# Tuning a nanobody against YgiN

The target is the putative quinol monooxygenase YgiN from Pseudomonadota.

Target sequence: MIHVVAIITTEAGKRAEVLEAFAKIVPLVHAESGCIEYQPVTDADGAGSNQTPLGPDTFIVAEKWASMDELKAHSASDHMAEYARTVKGLIAGRKVHILN

Starting nanobody, numbered sequentially: EVQLVESGGGVVQPGRSLRLSCAASGFTFDNYVDHWVRQAPGKGLEWIGNIKKDGTTNYNPSLKSLVTISRDDSTNTLYLQMNSLRAEDTAIYYCARVEIDPADPRKGILSWGKGTLVTVSS

The predicted pose of the binder on its target:
Amino acid sequence: MIHVVAIITTEAGKRAEVLEAFAKIVPLVHAESGCIEYQPVTDADGAGSNQTPLGPDTFIVAEKWASMDELKAHSASDHMAEYARTVKGLIAGRKVHILN
Amino acid sequence: EVQLVESGGGVVQPGRSLRLSCAASGFTFDNYVDHWVRQAPGKGLEWIGNIKKDGTTNYNPSLKSLVTISRDDSTNTLYLQMNSLRAEDTAIYYCARVEIDPADPRKGILSWGKGTLVTVSS
């Protein structure tokens, strides 16, 4: 079981555009071998003072993969390459934590 | 040519159940994965779950107890059963199909329906 937390910061005001492009490839990711969880998330409402906000220009992708080989195949997929090309210039920062 | 047509949306009271349908036509390949996805007002897309060609289902863990996906292969129709509906389940519900081309099985071909609106009025 491989857990991934991908923290994506967009250029200011671009998060909705990036999430729209991301959403178009989500069903393709869920069709990949070894994909157990793949969900873009943003700040929840109602969490109160316990929450450290991501802010309006950041989202997280919460992922689970059955194996490292399947995660590597995901990273090399055509639809991930097309997504990266579509959002080129809209991403300010990306931090990816690969955990088990 | 290829078509995915959702139906069964409408206004429903909280606590009730609703079944959505998605009729698929015009598709070429016989290996595919079917999905339900929803978008609540002002929110991003949320993947609900899928059903593979062999009938295996996978669900978004946060929705797992509330939804059931099935497919009738004789009518090429995908279903989403939703139970104990809440106001936060108000959304446009889309079906989607990822076809697997046997000539390039690592490359999926994604088609989307136009969506059906479900409004859960409190």

All structures and effects on binding described here are computed predictions, not measurements.

## CDR2 and its neighbouring loops

Problem: With the starting design as the reference, what does the CDR2 edit N50I do?

Solution: Predicted binding is stronger, and this candidate becomes the reference. Binder N50 only grazes target H30, whereas isoleucine rests against it, probably supplying useful nonpolar contact. Binder N58 also gains a hydrogen bond to the target's I36 backbone, while binder W112 leaves target K24.

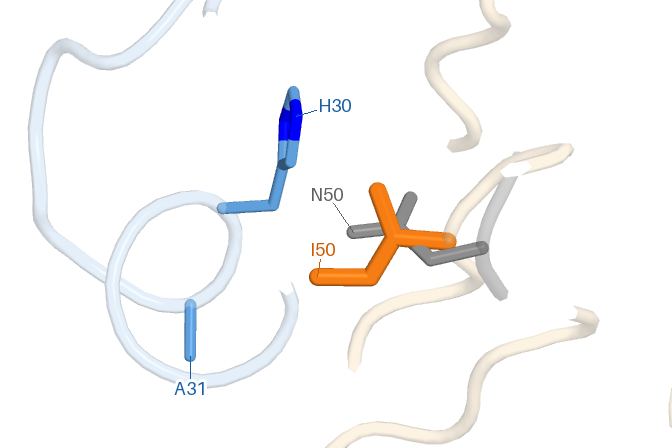
N50I beside target H30 and A31, with the old side chain gray, the new one orange and target residues blue. Only one of the repeated predictions is pictured each time, with dashes for its possible hydrogen bonds; the text counts only contacts that most of the models share.

Problem: How does K52R+N58K+L110I, spanning CDR2 and CDR3, compare?

Solution: It scores far below the reference. R52 hydrogen-bonds to the target's H30 backbone, where K52 has no steady partner. K58 trades the bond to target I36 for bonds to target H30 and the C35 backbone, and I110 keeps leucine's partners. Extra hydrogen bonds evidently guarantee nothing.

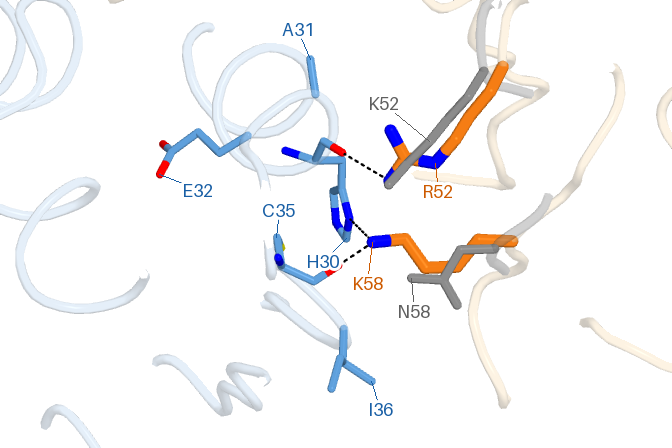
N58K and K52R with target H30, A31, E32, C35 and I36.

Problem: What follows from V33A+H35F+N58L, in CDR1 and CDR2?

Solution: The modelled interaction gets much weaker, and no reliable pose emerges. The edits shrink the side chain touching target A31 and remove the polar groups that bond to the target backbone at P27 and I36. Any of these could contribute.

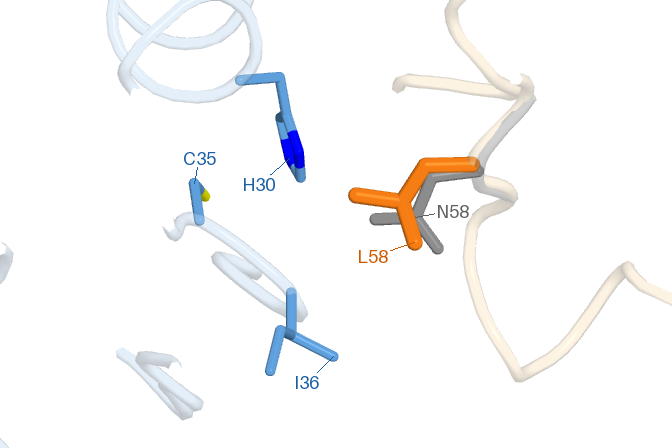
N58L laid onto the reference pose, near target H30, C35 and I36.

Problem: Where does K52R+N58K+G108A rank?

Solution: It is far inferior by the score. R52 and K58 again bond to target H30, and K58 to the target's C35 backbone. In CDR3, A108 only brushes target L28, as glycine does. Suspicion falls on the recurring CDR2 pair in this setting.

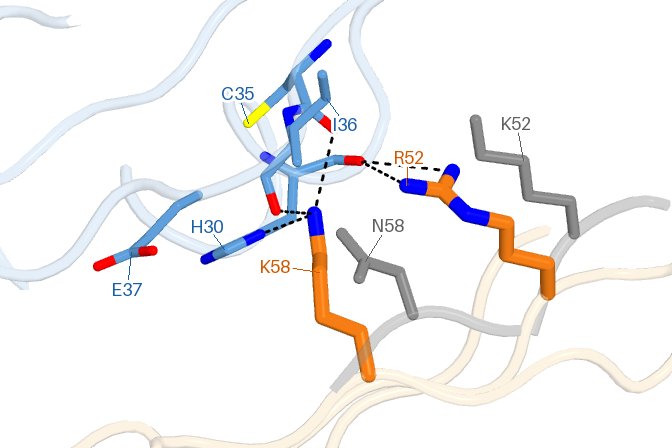
N58K and K52R with target H30, C35, I36 and E37.

Problem: H35Y+N58Y+D104Y puts a tyrosine in each CDR. What happens?

Solution: Predicted binding is much weaker, with no dependable placement. Replacing binder D104 removes a negative charge near target D78, which ought to help. Bulky rings in place of the backbone-bonding H35 and N58 may outweigh that relief.

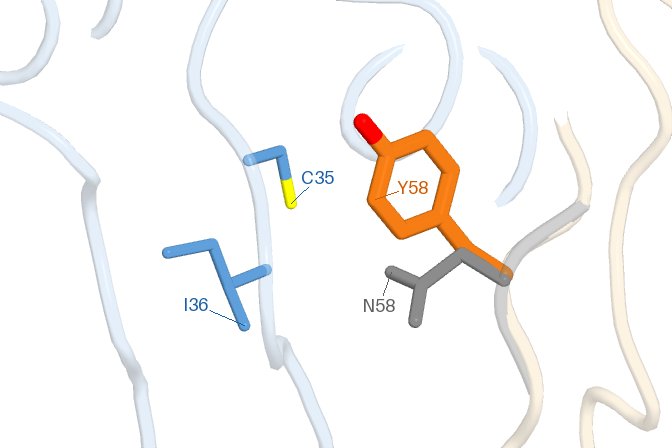
N58Y laid onto the reference pose, near target C35 and I36.

Problem: What does N58K do alone?

Solution: The candidate scores far below the reference. Lysine bonds to target H30 and the C35 backbone instead of the I36 backbone, and binder H35 loses its bond to target P27. This edit suffices for the drop, perhaps because a long side chain shifts the fit while the binder carries I50.

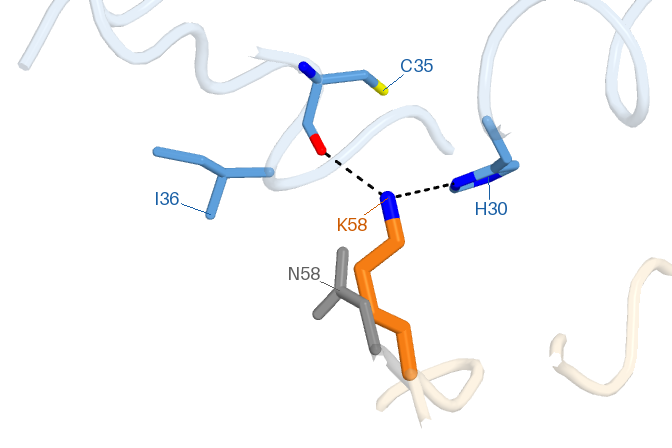
N58K with target H30, C35 and I36.

Problem: How does V33L+N58D+L110V fare?

Solution: The modelled interaction becomes far weaker, and the pose is uncertain. Aspartate cannot donate a hydrogen bond as asparagine can, which may break the link to target I36. The other edits resize side chains that meet target A31, P27 and L28, so the cause stays unresolved.

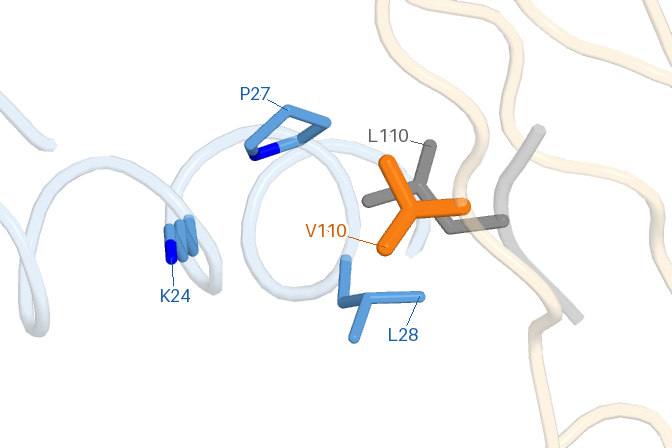
L110V with target K24, P27 and L28.

Problem: And N58D+D104N+L110F?

Solution: It too is far inferior by the score and cannot be placed reliably. D104N should ease repulsion from target D78, but any benefit may be hidden by aspartate at binder position 58 or by a larger ring facing target P27 and L28.

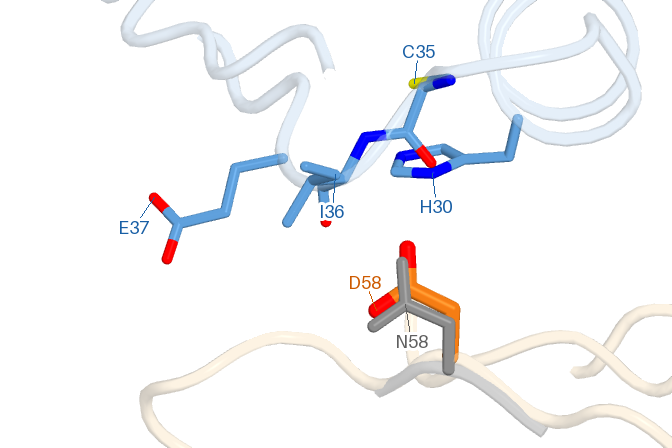
N58D laid onto the reference pose, near target H30, C35, I36 and E37.

Problem: What comes of I50N+K52R+N58K, all within CDR2?

Solution: The modelled interaction gets stronger, and all three edits enter the reference. The restored N50 now hydrogen-bonds to the target's H30 backbone. R52 bonds to the backbone of target H30 and A31 and leans on A31. K58 lies along target H30, bonding to its side chain and backbone and to the C35 backbone.

The R52 and K58 pair scores poorly in candidates carrying I50, which suggests that these positions cooperate. A small polar residue at 50 may let the long donors gather around the target's backbone carbonyls.

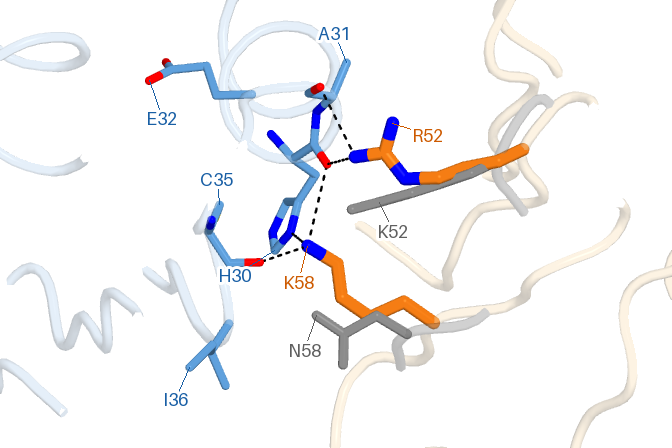
N58K and K52R with target H30, A31, E32, C35 and I36.

## CDR3 and the surfaces it faces

Problem: Starting from this reference, what does F29S+G108A+L110I do?

Solution: It scores above the reference and replaces it. I110 covers target P27 and L28, whereas L110 by now reaches only L28. Binder W47 also gains target P27, and binder R106 forms a backbone-to-backbone hydrogen bond with target D78, although R52 stops leaning on target A31.

S29 in CDR1 has no steady target contact, and A108 hardly meets target L28. Better nonpolar coverage of P27 is a plausible explanation, but no edit is isolated.

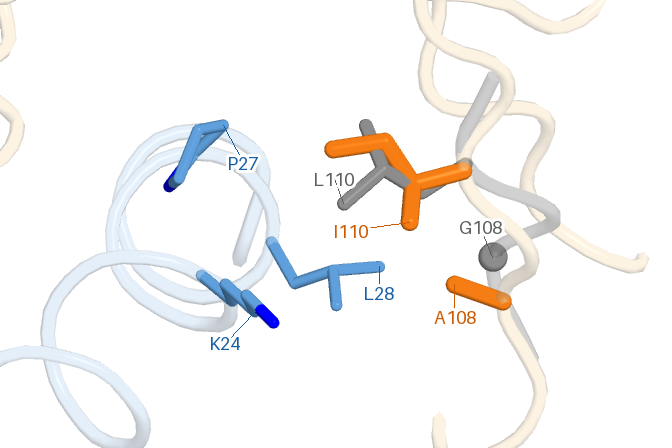
L110I and G108A with target K24, P27 and L28.

Problem: What is the effect of V33P+K58A+R106K?

Solution: Predicted binding is far weaker, with no trustworthy pose. Alanine cannot make K58's bonds to target H30 and C35. Proline may also distort CDR1, and lysine may not lie against target A76 and S77 as R106 does.

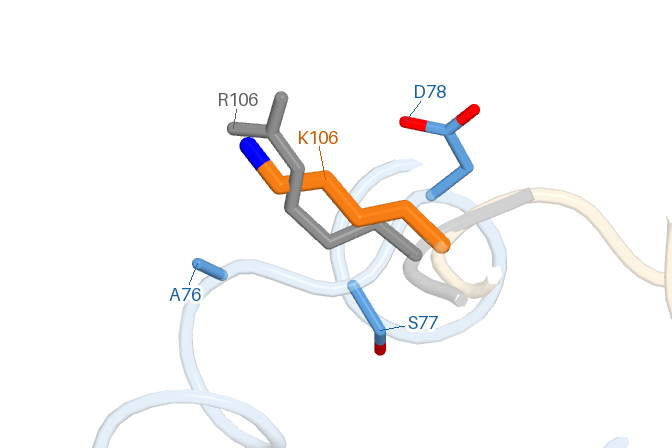
R106K with target A76, S77 and D78.

Problem: How does the single CDR3 edit I110R compare?

Solution: By the score, it is far inferior. Arginine bonds to the target's K24 backbone and touches K24 and L28, but both this position and binder W47 lose target P27. A polar bond seems a poor exchange for covering that nonpolar ring.

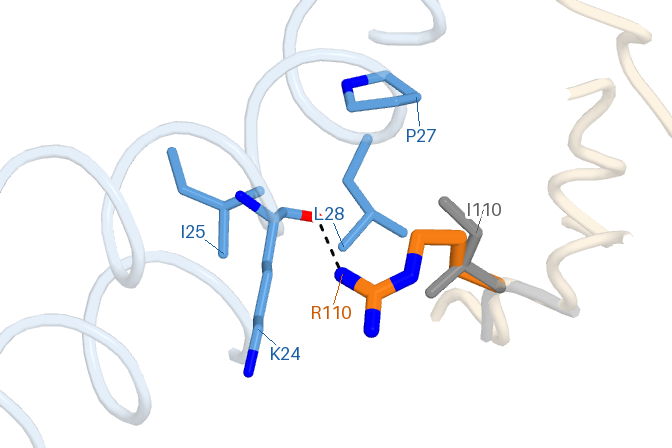
I110R with target K24, I25, P27 and L28.

Problem: What about I110Y?

Solution: The modelled interaction gets much weaker. Tyrosine likewise bonds to the target's K24 backbone and keeps L28 while giving up P27. Together, these single edits suggest that a compact aliphatic side chain suits the spot.

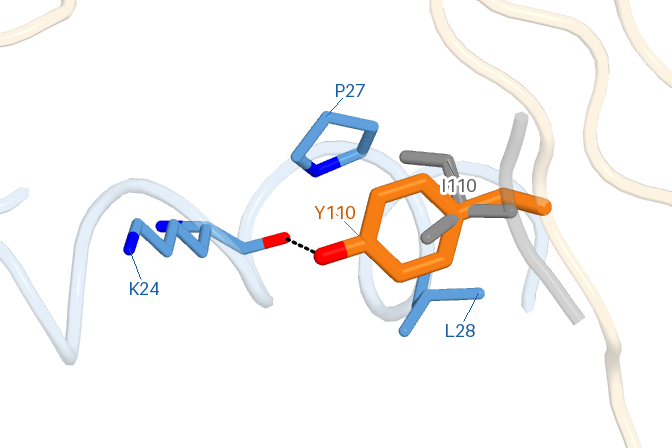
I110Y with target K24, P27 and L28.

## The loops around the target's P27 helix

Problem: What does H35T do in CDR1?

Solution: Predicted binding is about unchanged, and the reference keeps H35. Threonine still touches target P27 but lacks the bond to its backbone. Binder R52 gains a bond to the target's E32 backbone, while binder V98 loses P27. The histidine's bond appears dispensable, or at least replaceable.

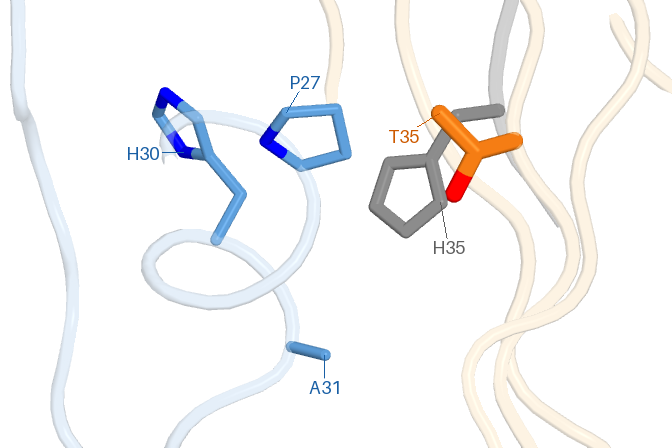
H35T with target P27, H30 and A31.

Problem: Where does K58L+V98T+R106K land?

Solution: It scores far below the reference. L58 touches target E37 and abandons H30 and C35. In CDR3, T98 bonds to the target's P27 backbone but loses A31, while K106 keeps the bond to target D78 but leaves A76 and S77. Framework contacts shift too, with binder L45 losing target A23. Disruption of the CDR2 network is one likely contributor.

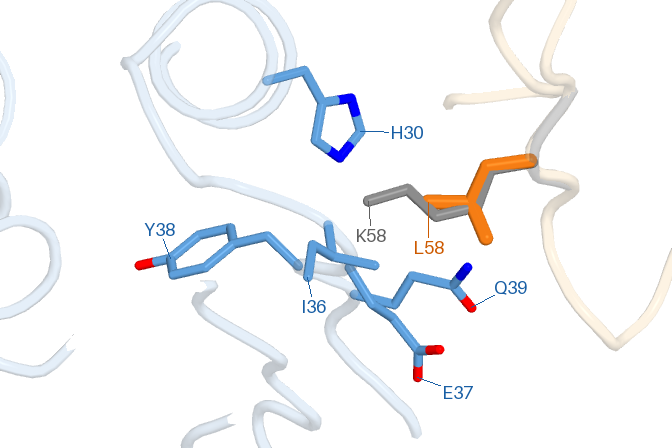
K58L, with the reference laid onto the new pose, near target H30, I36, E37, Y38 and Q39.

Problem: How does R52S+V98L+I110V perform?

Solution: Predicted binding is much weaker, and no convincing pose is found. Serine is probably too short to make R52's bonds to target H30 and A31. Resizing binder V98 and I110 may also spoil the fit over target P27 and L28.

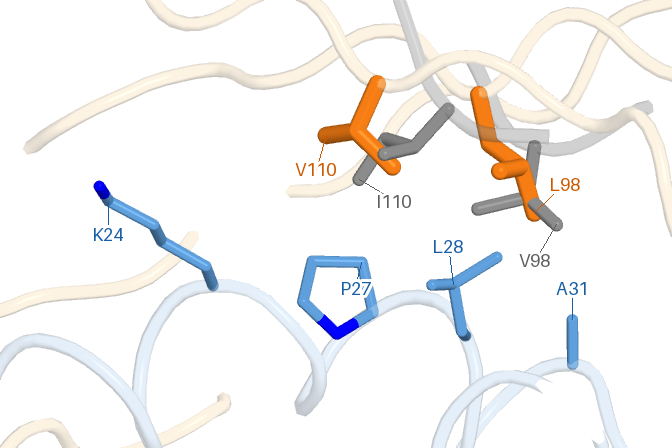
V98L and I110V with target K24, P27, L28 and A31.

Problem: What results from V33L+K58Y+I110Y?

Solution: The candidate is far inferior by the score, and its placement is unresolved. I110Y is already costly alone. Replacing the lysine that bonds to target H30 and adding bulk against target A31 may compound the loss.

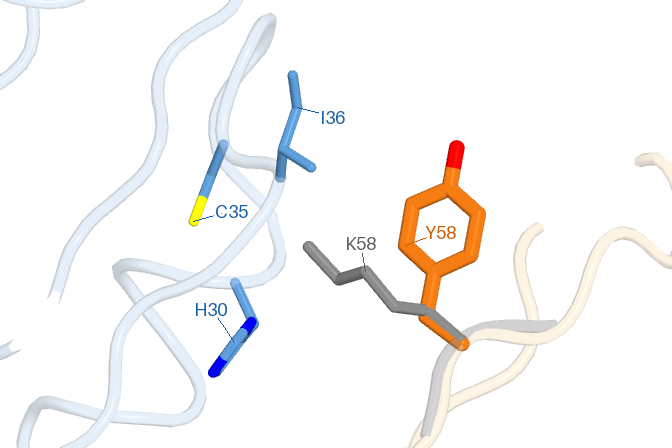
K58Y laid onto the reference pose, near target H30, C35 and I36.

## What YgiN wants from a binder

The best design carries F29S+K52R+N58K+G108A+L110I, and its predicted binding is far stronger than that of the start, with a confidently modelled interface.

Final sequence: EVQLVESGGGVVQPGRSLRLSCAASGFTSDNYVDHWVRQAPGKGLEWIGNIRKDGTTKYNPSLKSLVTISRDDSTNTLYLQMNSLRAEDTAIYYCARVEIDPADPRKAIISWGKGTLVTVSS

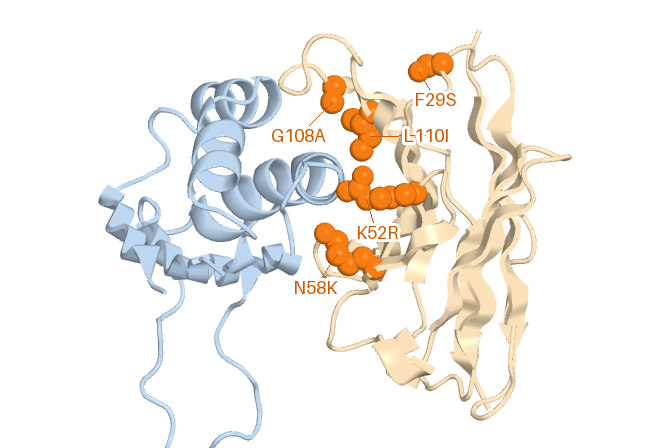
The whole final complex, with the target pale blue, the binder pale orange and side chains that differ from the start as orange spheres.

The predictions favor hydrogen-bond donors at binder N50, R52 and K58, acting together on the target backbone at H30, A31 and C35. They also favor nonpolar cover over target P27, L28 and A31, supplied by binder V33, V98, I100 and I110. Framework L45, W47 and W112 extend that cover along the same helix, and binder R106 meets target A76 to D78. Binder position 35 accepts histidine or threonine.

The predictions argue against pairing I50 with K58, and against arginine or tyrosine at 110. Candidates that remove R52 or K58 from the completed CDR2 network also score far lower, though always alongside other edits. Judge each new hydrogen bond by the packing it displaces and the neighbours it needs.